The target was a PAS domain-containing protein from Acetobacteraceae.

Target sequence: MTWLPYQRPSSLRALLRTPVLRNLHEAWSGFGSAWHLPTVDQMDAGAPDWDELSLAEVVRHQGSPAFRLVRVGAALSQRAGRPLLEEWIGAAPPHPAEDPLGGAAYAYGRCLATAKPSHEYGHFDFGDGPPLLFERLLLPLGQGLTPTHILCGAVFSGAP

Starting minibinder sequence: MEELTEEQQDFMHQYQQYVYLKSELKKKGYEESEEFKEHLEAQKEQIESFPYSAEEREWLKKQVRSKSSRKYDYDDYDD

This is the structural model for those sequences.
């Protein structure tokens, strides 16, 4: 089955607007197959600029998945206005600028559960100013068909 | 009770994100900003890419409203 890393062709490719994310998705599709997710090492070699990337480790704890940021690009830290390294997604309260109905936690969880890319237009809400808008692509990475990490590319616009 | 498909859950999540952002922009007075309009349009396009009929979409939107712990001004998509 050659389509595992490739979700609905007409919807995902047509919906990715940012060239960086399109290129990231193409690299991911090129390293993966029906039987193997791309590895962290493959994507590290294929992703020349990590400024807008981050990598989360999947941690299974007491039957619930959690995601710990183990690598964070400089642009993401700067736009968040705080260090993101070692922060948790899914195991900690959402960032105040995120939808409290589990925006990031939902997306990471779906990416893990499906072992397929997740693509979303979202925002961070910092309270007083305009929301910080983003286009986000999550890509499962691992050994075989089991995700061990999630690679995130996020491109921001509308920064206050 | 019927289980929602993975795709239906994705629709509900994206619709909720759209409604929440639209509501927040209105509250903060940014609803006429071209940058935010373009972003909302991208979200709407993604939501519309789901292969659901108008009836299925309305049913899914209703599920979002009934399960939400927050009150929003839920709309049909304005074109």

All structures and binding outcomes described here were computed, not measured.

## Candidate 1

The model indicated that Leu21Met with Ala42Val weakened the interface, so the starting design remained the reference. Binder Met21, in the first helix, still lay against target His123, Pro131 and Leu133, and binder Val42, in the second, still met target Arg17 and Tyr121. The pose shifted, but these unchanged partners did not explain the decline.

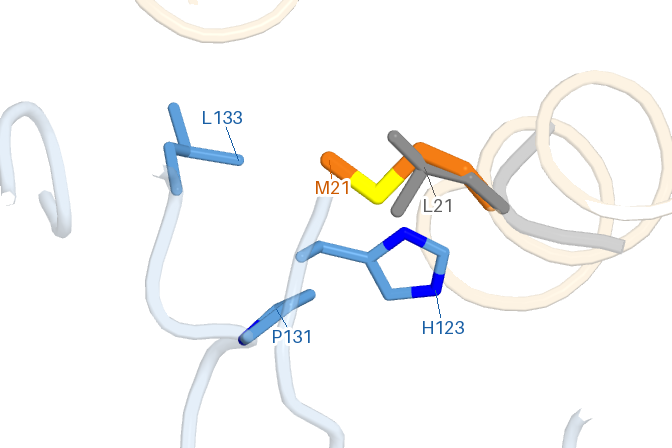
Leu21Met beside target His123, Pro131 and Leu133, with the old side chain gray, the new one orange and target residues blue. Here and below, any dashes link polar atoms that lie close in one sampled model; the description keeps to bonds found in a majority of the models.

## Candidate 2

Leu25Tyr with Lys28Asn was predicted to be affinity-reducing, and both were dropped. Binder Lys28 had formed a salt bridge with target Asp125 and hydrogen bonds to the backbone of Gly127 and Gly129. Short, neutral asparagine kept none of this hold on the loop, a plausible cost. Binder position 25 also traded target Pro131 for Leu133.

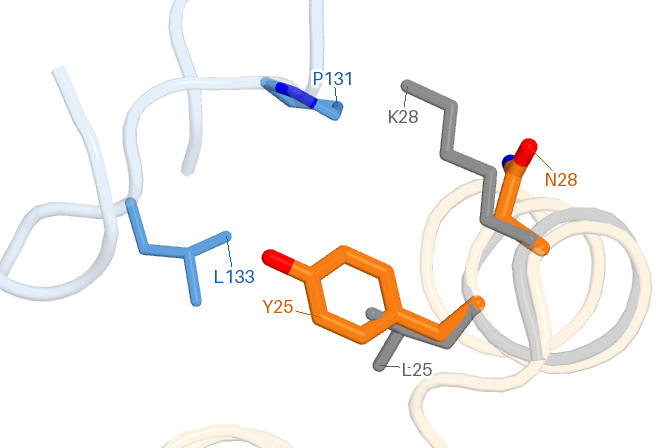
Lys28Asn and Leu25Tyr near target Pro131 and Leu133, with the old binder overlaid on the new pose.

## Candidate 3

Given Phe36Tyr and Ala42Leu, the binder was expected to bind better, and this candidate became the reference. In the binder's second helix, Tyr36 kept the ring's contacts with target Pro130, Pro131 and Leu133 and added hydrogen bonds to the backbone of Pro131 and Gly158. Binder Leu42 offered more nonpolar surface to the same target partners, Arg17 and Tyr121. The new hydroxyl suggested an explanation, although neither swap was tested alone.

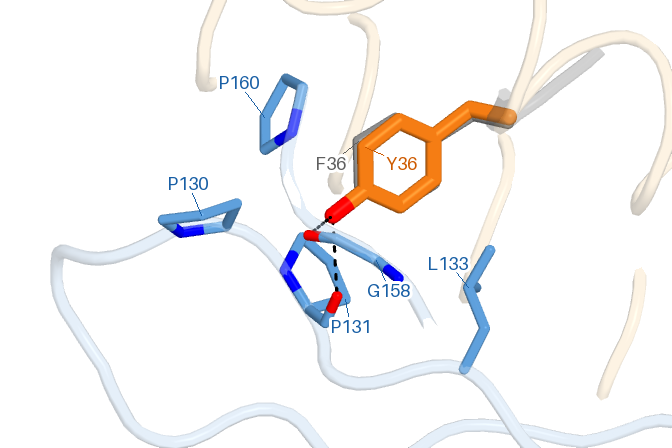
Phe36Tyr among target Pro130, Pro131, Leu133, Gly158 and Pro160.

## Candidate 4

In the model, Gln17Ser, Ala54Asp and Ser68Tyr left the interface about as strong, and the reference stood. Binder position 17 lost its hydrogen bond to the backbone of target Gly102 and only grazed the strand from Glu120 to His123. Binder Tyr68, in a loop, gained a hydrogen bond to the target's Pro94 backbone and touched His95, perhaps compensating. Binder position 54 stayed clear of the target.

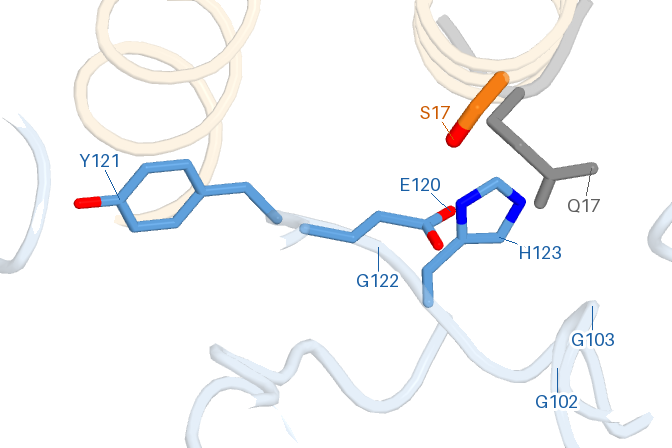
Gln17Ser near target Gly102, Gly103 and the strand from Glu120 to His123.

## Candidate 5

Leu21Phe with Glu45Arg was classed as affinity-neutral by the prediction and was not kept. Binder Phe21 covered the same target His123, Pro131 and Leu133 as leucine, so the patch seemed to accept a ring without rewarding it. Binder position 45 went from no stable contact to merely brushing target Leu15.

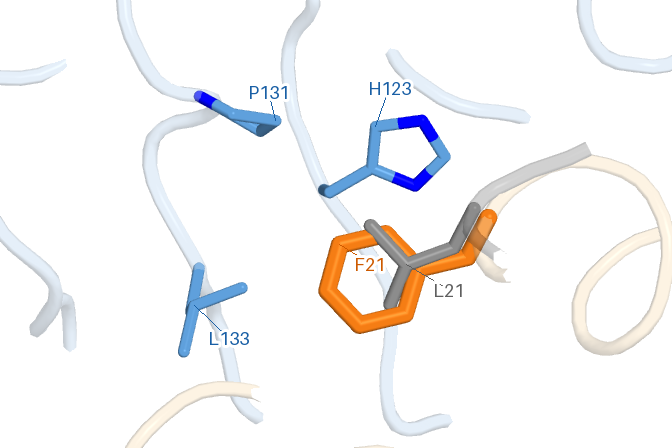
Leu21Phe against target His123, Pro131 and Leu133.

## Candidate 6

With Gln9Lys and Asp10Phe, the binder was predicted to bind better, making this the new reference. Both first-helix positions had hydrogen-bonded to target Tyr106, and binder Asp10 had paired with target Arg110. Now binder Lys9 lay along target Pro96 and Tyr106, while binder Phe10 nestled among target Tyr106, Ala107, Arg110 and Glu120.

The pose shifted, and binder Glu7 took over salt bridging to target Arg110 from Glu6 and Asp10. The pair may therefore have buried more surface without sacrificing the charge pairing.

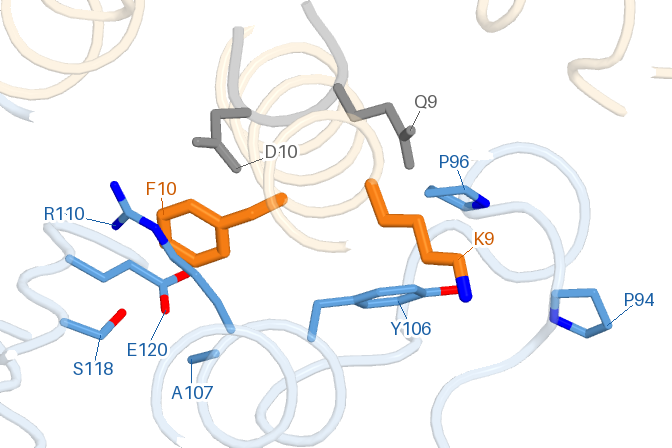
Asp10Phe and Gln9Lys with target Pro96, Tyr106, Ala107, Arg110 and Glu120.

## Candidate 7

The model found that Gln46His with Phe50Leu left the interface essentially intact, and neither was adopted. Binder His46, in the second helix, kept glutamine's hydrogen bond to the target's His119 backbone but lost those to the His119 side chain and Tyr121 backbone. Its ring rested on that strand, possibly offsetting the loss. Binder loop position 50 only skimmed target Arg110 with either residue.

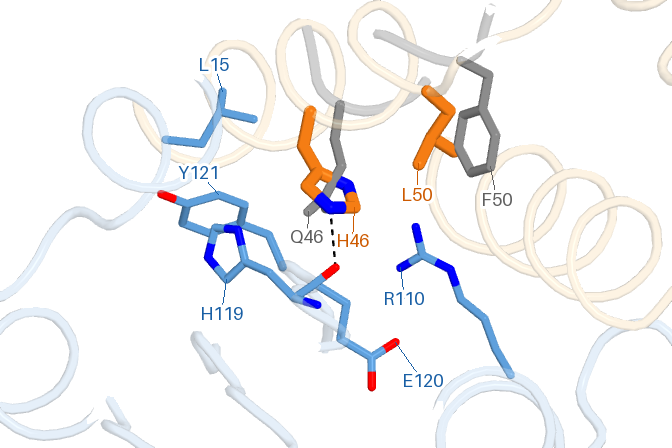
Gln46His and Phe50Leu near target Leu15, Arg110, His119, Glu120 and Tyr121.

## Candidate 8

Phe10Leu with Lys28Leu came out as affinity-reducing in the prediction, so the reference held. Of the ring's target partners, binder Leu10 retained only Arg110. Binder Leu28 could form neither the salt bridge to target Asp125 nor the hydrogen bonds to the glycine-rich loop. The pose moved, and either loss could have been responsible.

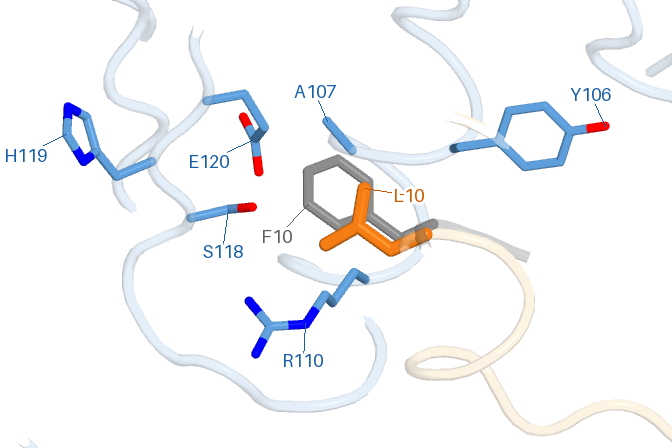
Phe10Leu beside target Tyr106, Ala107, Arg110 and Glu120.

## Candidate 9

Given Lys9Leu and Lys67Ala, the binder was expected to bind no differently, and both lysines stayed. Binder Leu9 kept target Pro96 but lost Tyr106, while binder Ala67, in the third helix, largely withdrew from target His95. Neither lysine appeared essential.

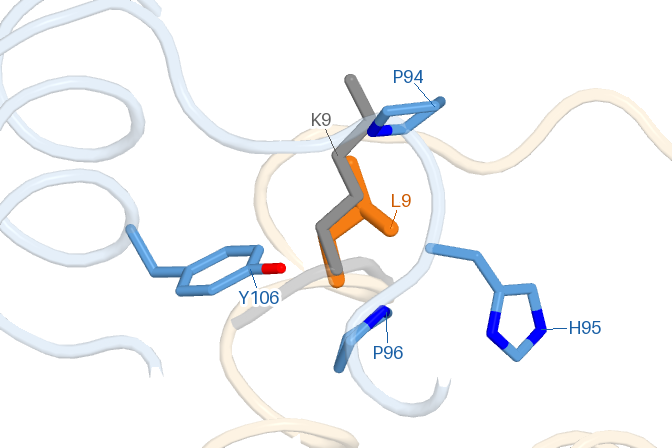
Lys9Leu near target Pro94, His95, Pro96 and Tyr106.

## Candidate 10

According to the model, His13Asn, Gln17Ser and Glu45Leu strengthened the interface, and all were carried into the new reference. Binder Asn13 stayed on target Tyr106 but gave up histidine's contact with Gly103 and hydrogen bond to Glu120. Binder Ser17 hydrogen-bonded to target His123, which glutamine had simply touched. Binder position 45 remained marginal to target Leu15.

Elsewhere, binder Glu38 paired with target Arg17, and binder Phe50 settled on target Arg110. Smaller side chains may have seated the first helix better, but Ser17 had brought no net gain in candidate 4's combination, so the credit could not be assigned.

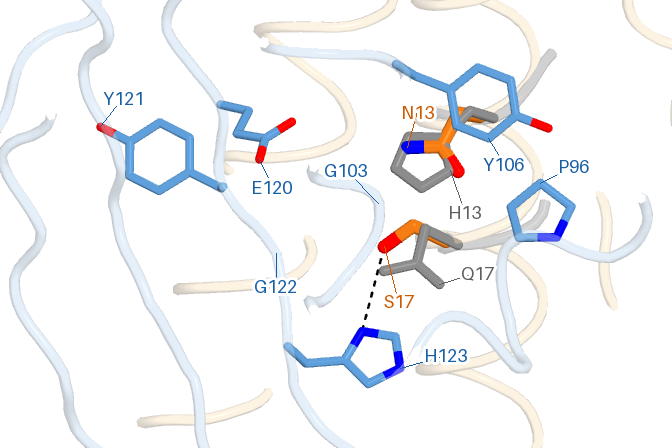
His13Asn and Gln17Ser with target Gly103, Tyr106, Glu120 and His123.

## Candidate 11

The predicted class for Glu7Asp with Gln46Arg was affinity-neutral, leaving the reference unchanged. Binder Asp7, though shorter, preserved the salt bridge to target Arg110. Binder Arg46 lost glutamine's hydrogen bonds to the target strand and instead stretched across target Leu15, His119 and Tyr121, apparently an even exchange.

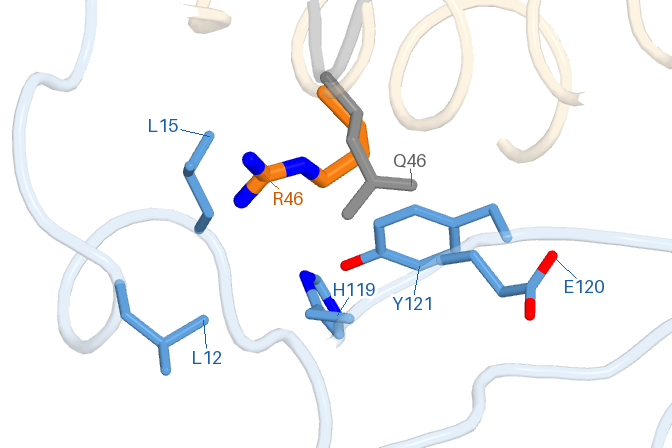
Gln46Arg near target Leu15, His119, Glu120 and Tyr121.

## Candidate 12

With Gln14Asn and Gln43Met, the binder was predicted to bind much as before, and neither was retained. Binder position 14 hardly reached target Glu120 in either form. Binder Met43 still leaned on target Tyr121 but lacked glutamine's hydrogen bond to its backbone, suggesting that this bond was dispensable.

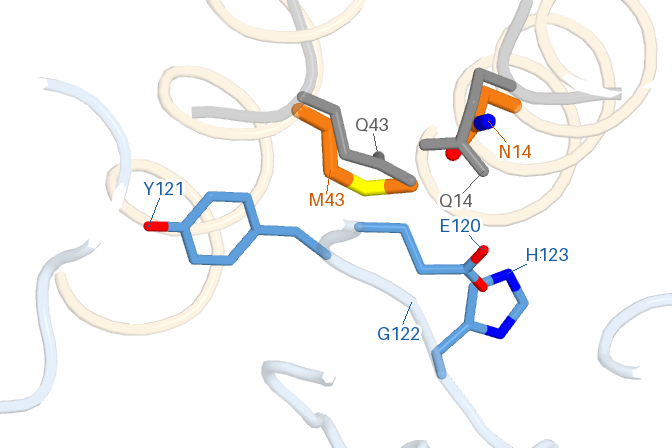
Gln43Met and Gln14Asn along the target strand from Glu120 to His123.

## Candidate 13

The model showed Asn13Arg with Leu42Ala weakening the interface, and the reference was kept. Binder Arg13 reached target Leu101 as well as Tyr106, but the pose shifted and binder Glu6 lost target Gly109 and Ala113. Binder Ala42 touched target Arg17 and still met Tyr121, with less surface to offer than leucine. The long arginine may have displaced the first helix, though its effect was not isolated.

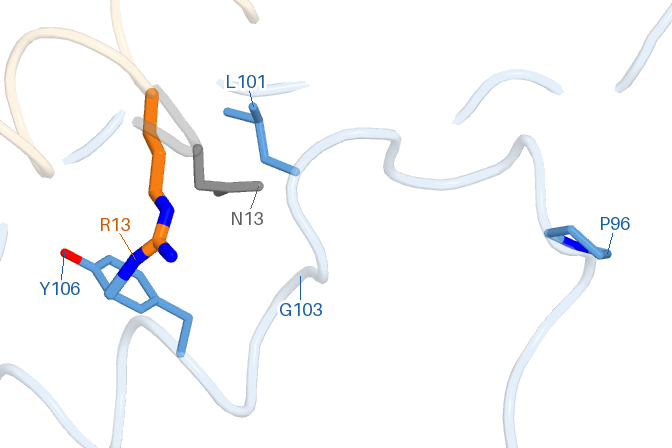
Asn13Arg among target Pro96, Leu101, Gly103 and Tyr106.

## Candidate 14

Gln14Thr, Glu35Arg and Phe50Leu together were computed to be affinity-reducing and were discarded. Binder Arg35, in the second helix, lay against target Leu133 and Ser157 without glutamate's hydrogen bonds to Ser157 and the Gly158 backbone. Binder Thr14 and Leu50 made no lasting contact. Target Arg110 lost both binder Phe50 and its salt bridge with binder Glu7, which may have mattered, since Leu50 had been tolerated in candidate 7, when the ring was hardly engaged.

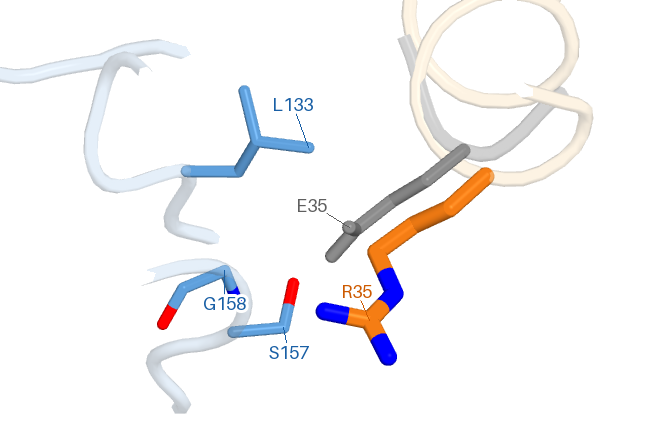
Glu35Arg beside target Leu133, Ser157 and Gly158.

## Candidate 15

Given Phe10Arg, Tyr36Gln and Lys67Asp, the binder was expected to bind far worse, and the reference remained. Binder Arg10 gained a hydrogen bond to the target's His119 backbone, but lost most of the ring's contacts and put positive charge beside target Arg110. Binder Gln36 kept only target Leu133, forfeiting the prolines and backbone hydrogen bonds. Binder position 67 had been peripheral already, so removing both aromatic anchors was the likelier cause.

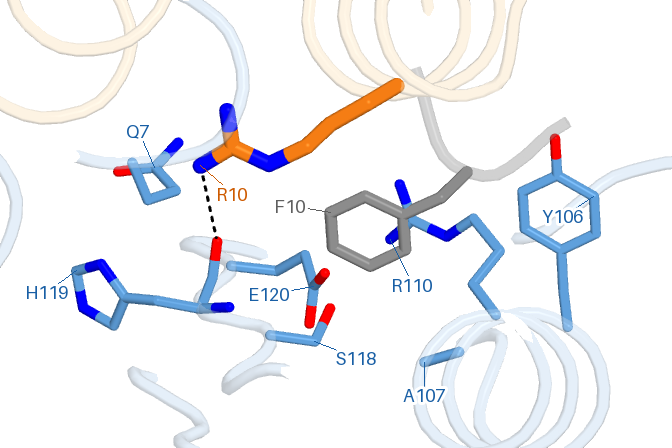
Phe10Arg near target Tyr106, Ala107, Arg110, His119 and Glu120.

## Candidate 16

In the model, Glu35Leu with Ser66Glu left the interface about equally strong, and neither was taken forward. Binder Leu35 exchanged hydrogen bonds with target Ser157 and Gly158 for nonpolar contact with Leu133, while binder position 66 stayed off the target. Losing those bonds was therefore unlikely to explain candidate 14 by itself.

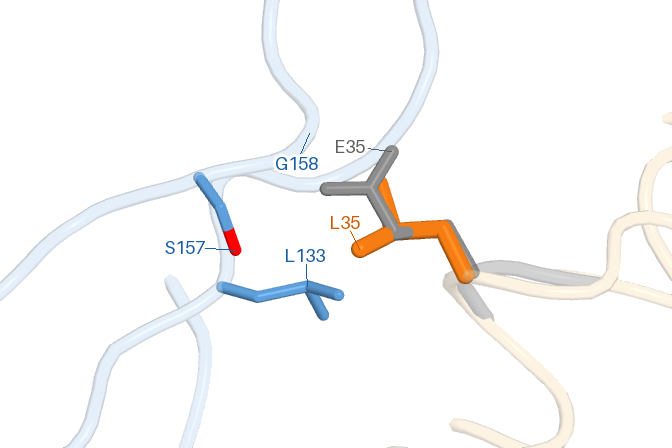
Glu35Leu beside target Leu133, Ser157 and Gly158.

## The resulting design

Candidate 10 was the best overall, carrying Gln9Lys, Asp10Phe, His13Asn, Gln17Ser, Phe36Tyr, Ala42Leu and Glu45Leu. It was predicted to bind far better than the start, with a confidently modelled interface.

Final sequence: MEELTEEQKFFMNQYQSYVYLKSELKKKGYEESEEYKEHLELQKLQIESFPYSAEEREWLKKQVRSKSSRKYDYDDYDD

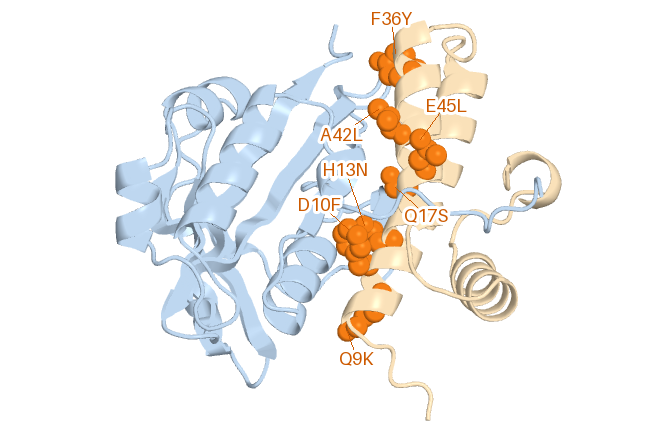
The final complex, with the target pale blue, the binder pale orange and side chains changed from the start as orange spheres.

## What the predictions favored

Although swaps were always tested in groups, the predictions pointed to aromatic anchors at binder positions 10 and 36. Phe10 suited the target surface around Tyr106, Ala107 and Arg110, with an acidic binder residue at 7 pairing with that arginine. Tyr36 covered target Pro130, Pro131 and Leu133 while bonding to nearby backbone. Binder Lys28 supplied the reach and charge for target Asp125 and its loop.

Between these sites, the favored binder had small polar residues at 13 and 17, leucine or phenylalanine at 21, and leucine at 42 against target Tyr121. Binder His39, never varied, also held that target strand. Binder positions 9, 35, 43 and 46 each tolerated a change of chemistry.

The predictions disfavored combinations that removed either aromatic anchor, neutralized binder Lys28, shrank binder Leu42, or placed arginine at binder position 10 or 13. Swaps in the binder's third helix showed no sign of benefit.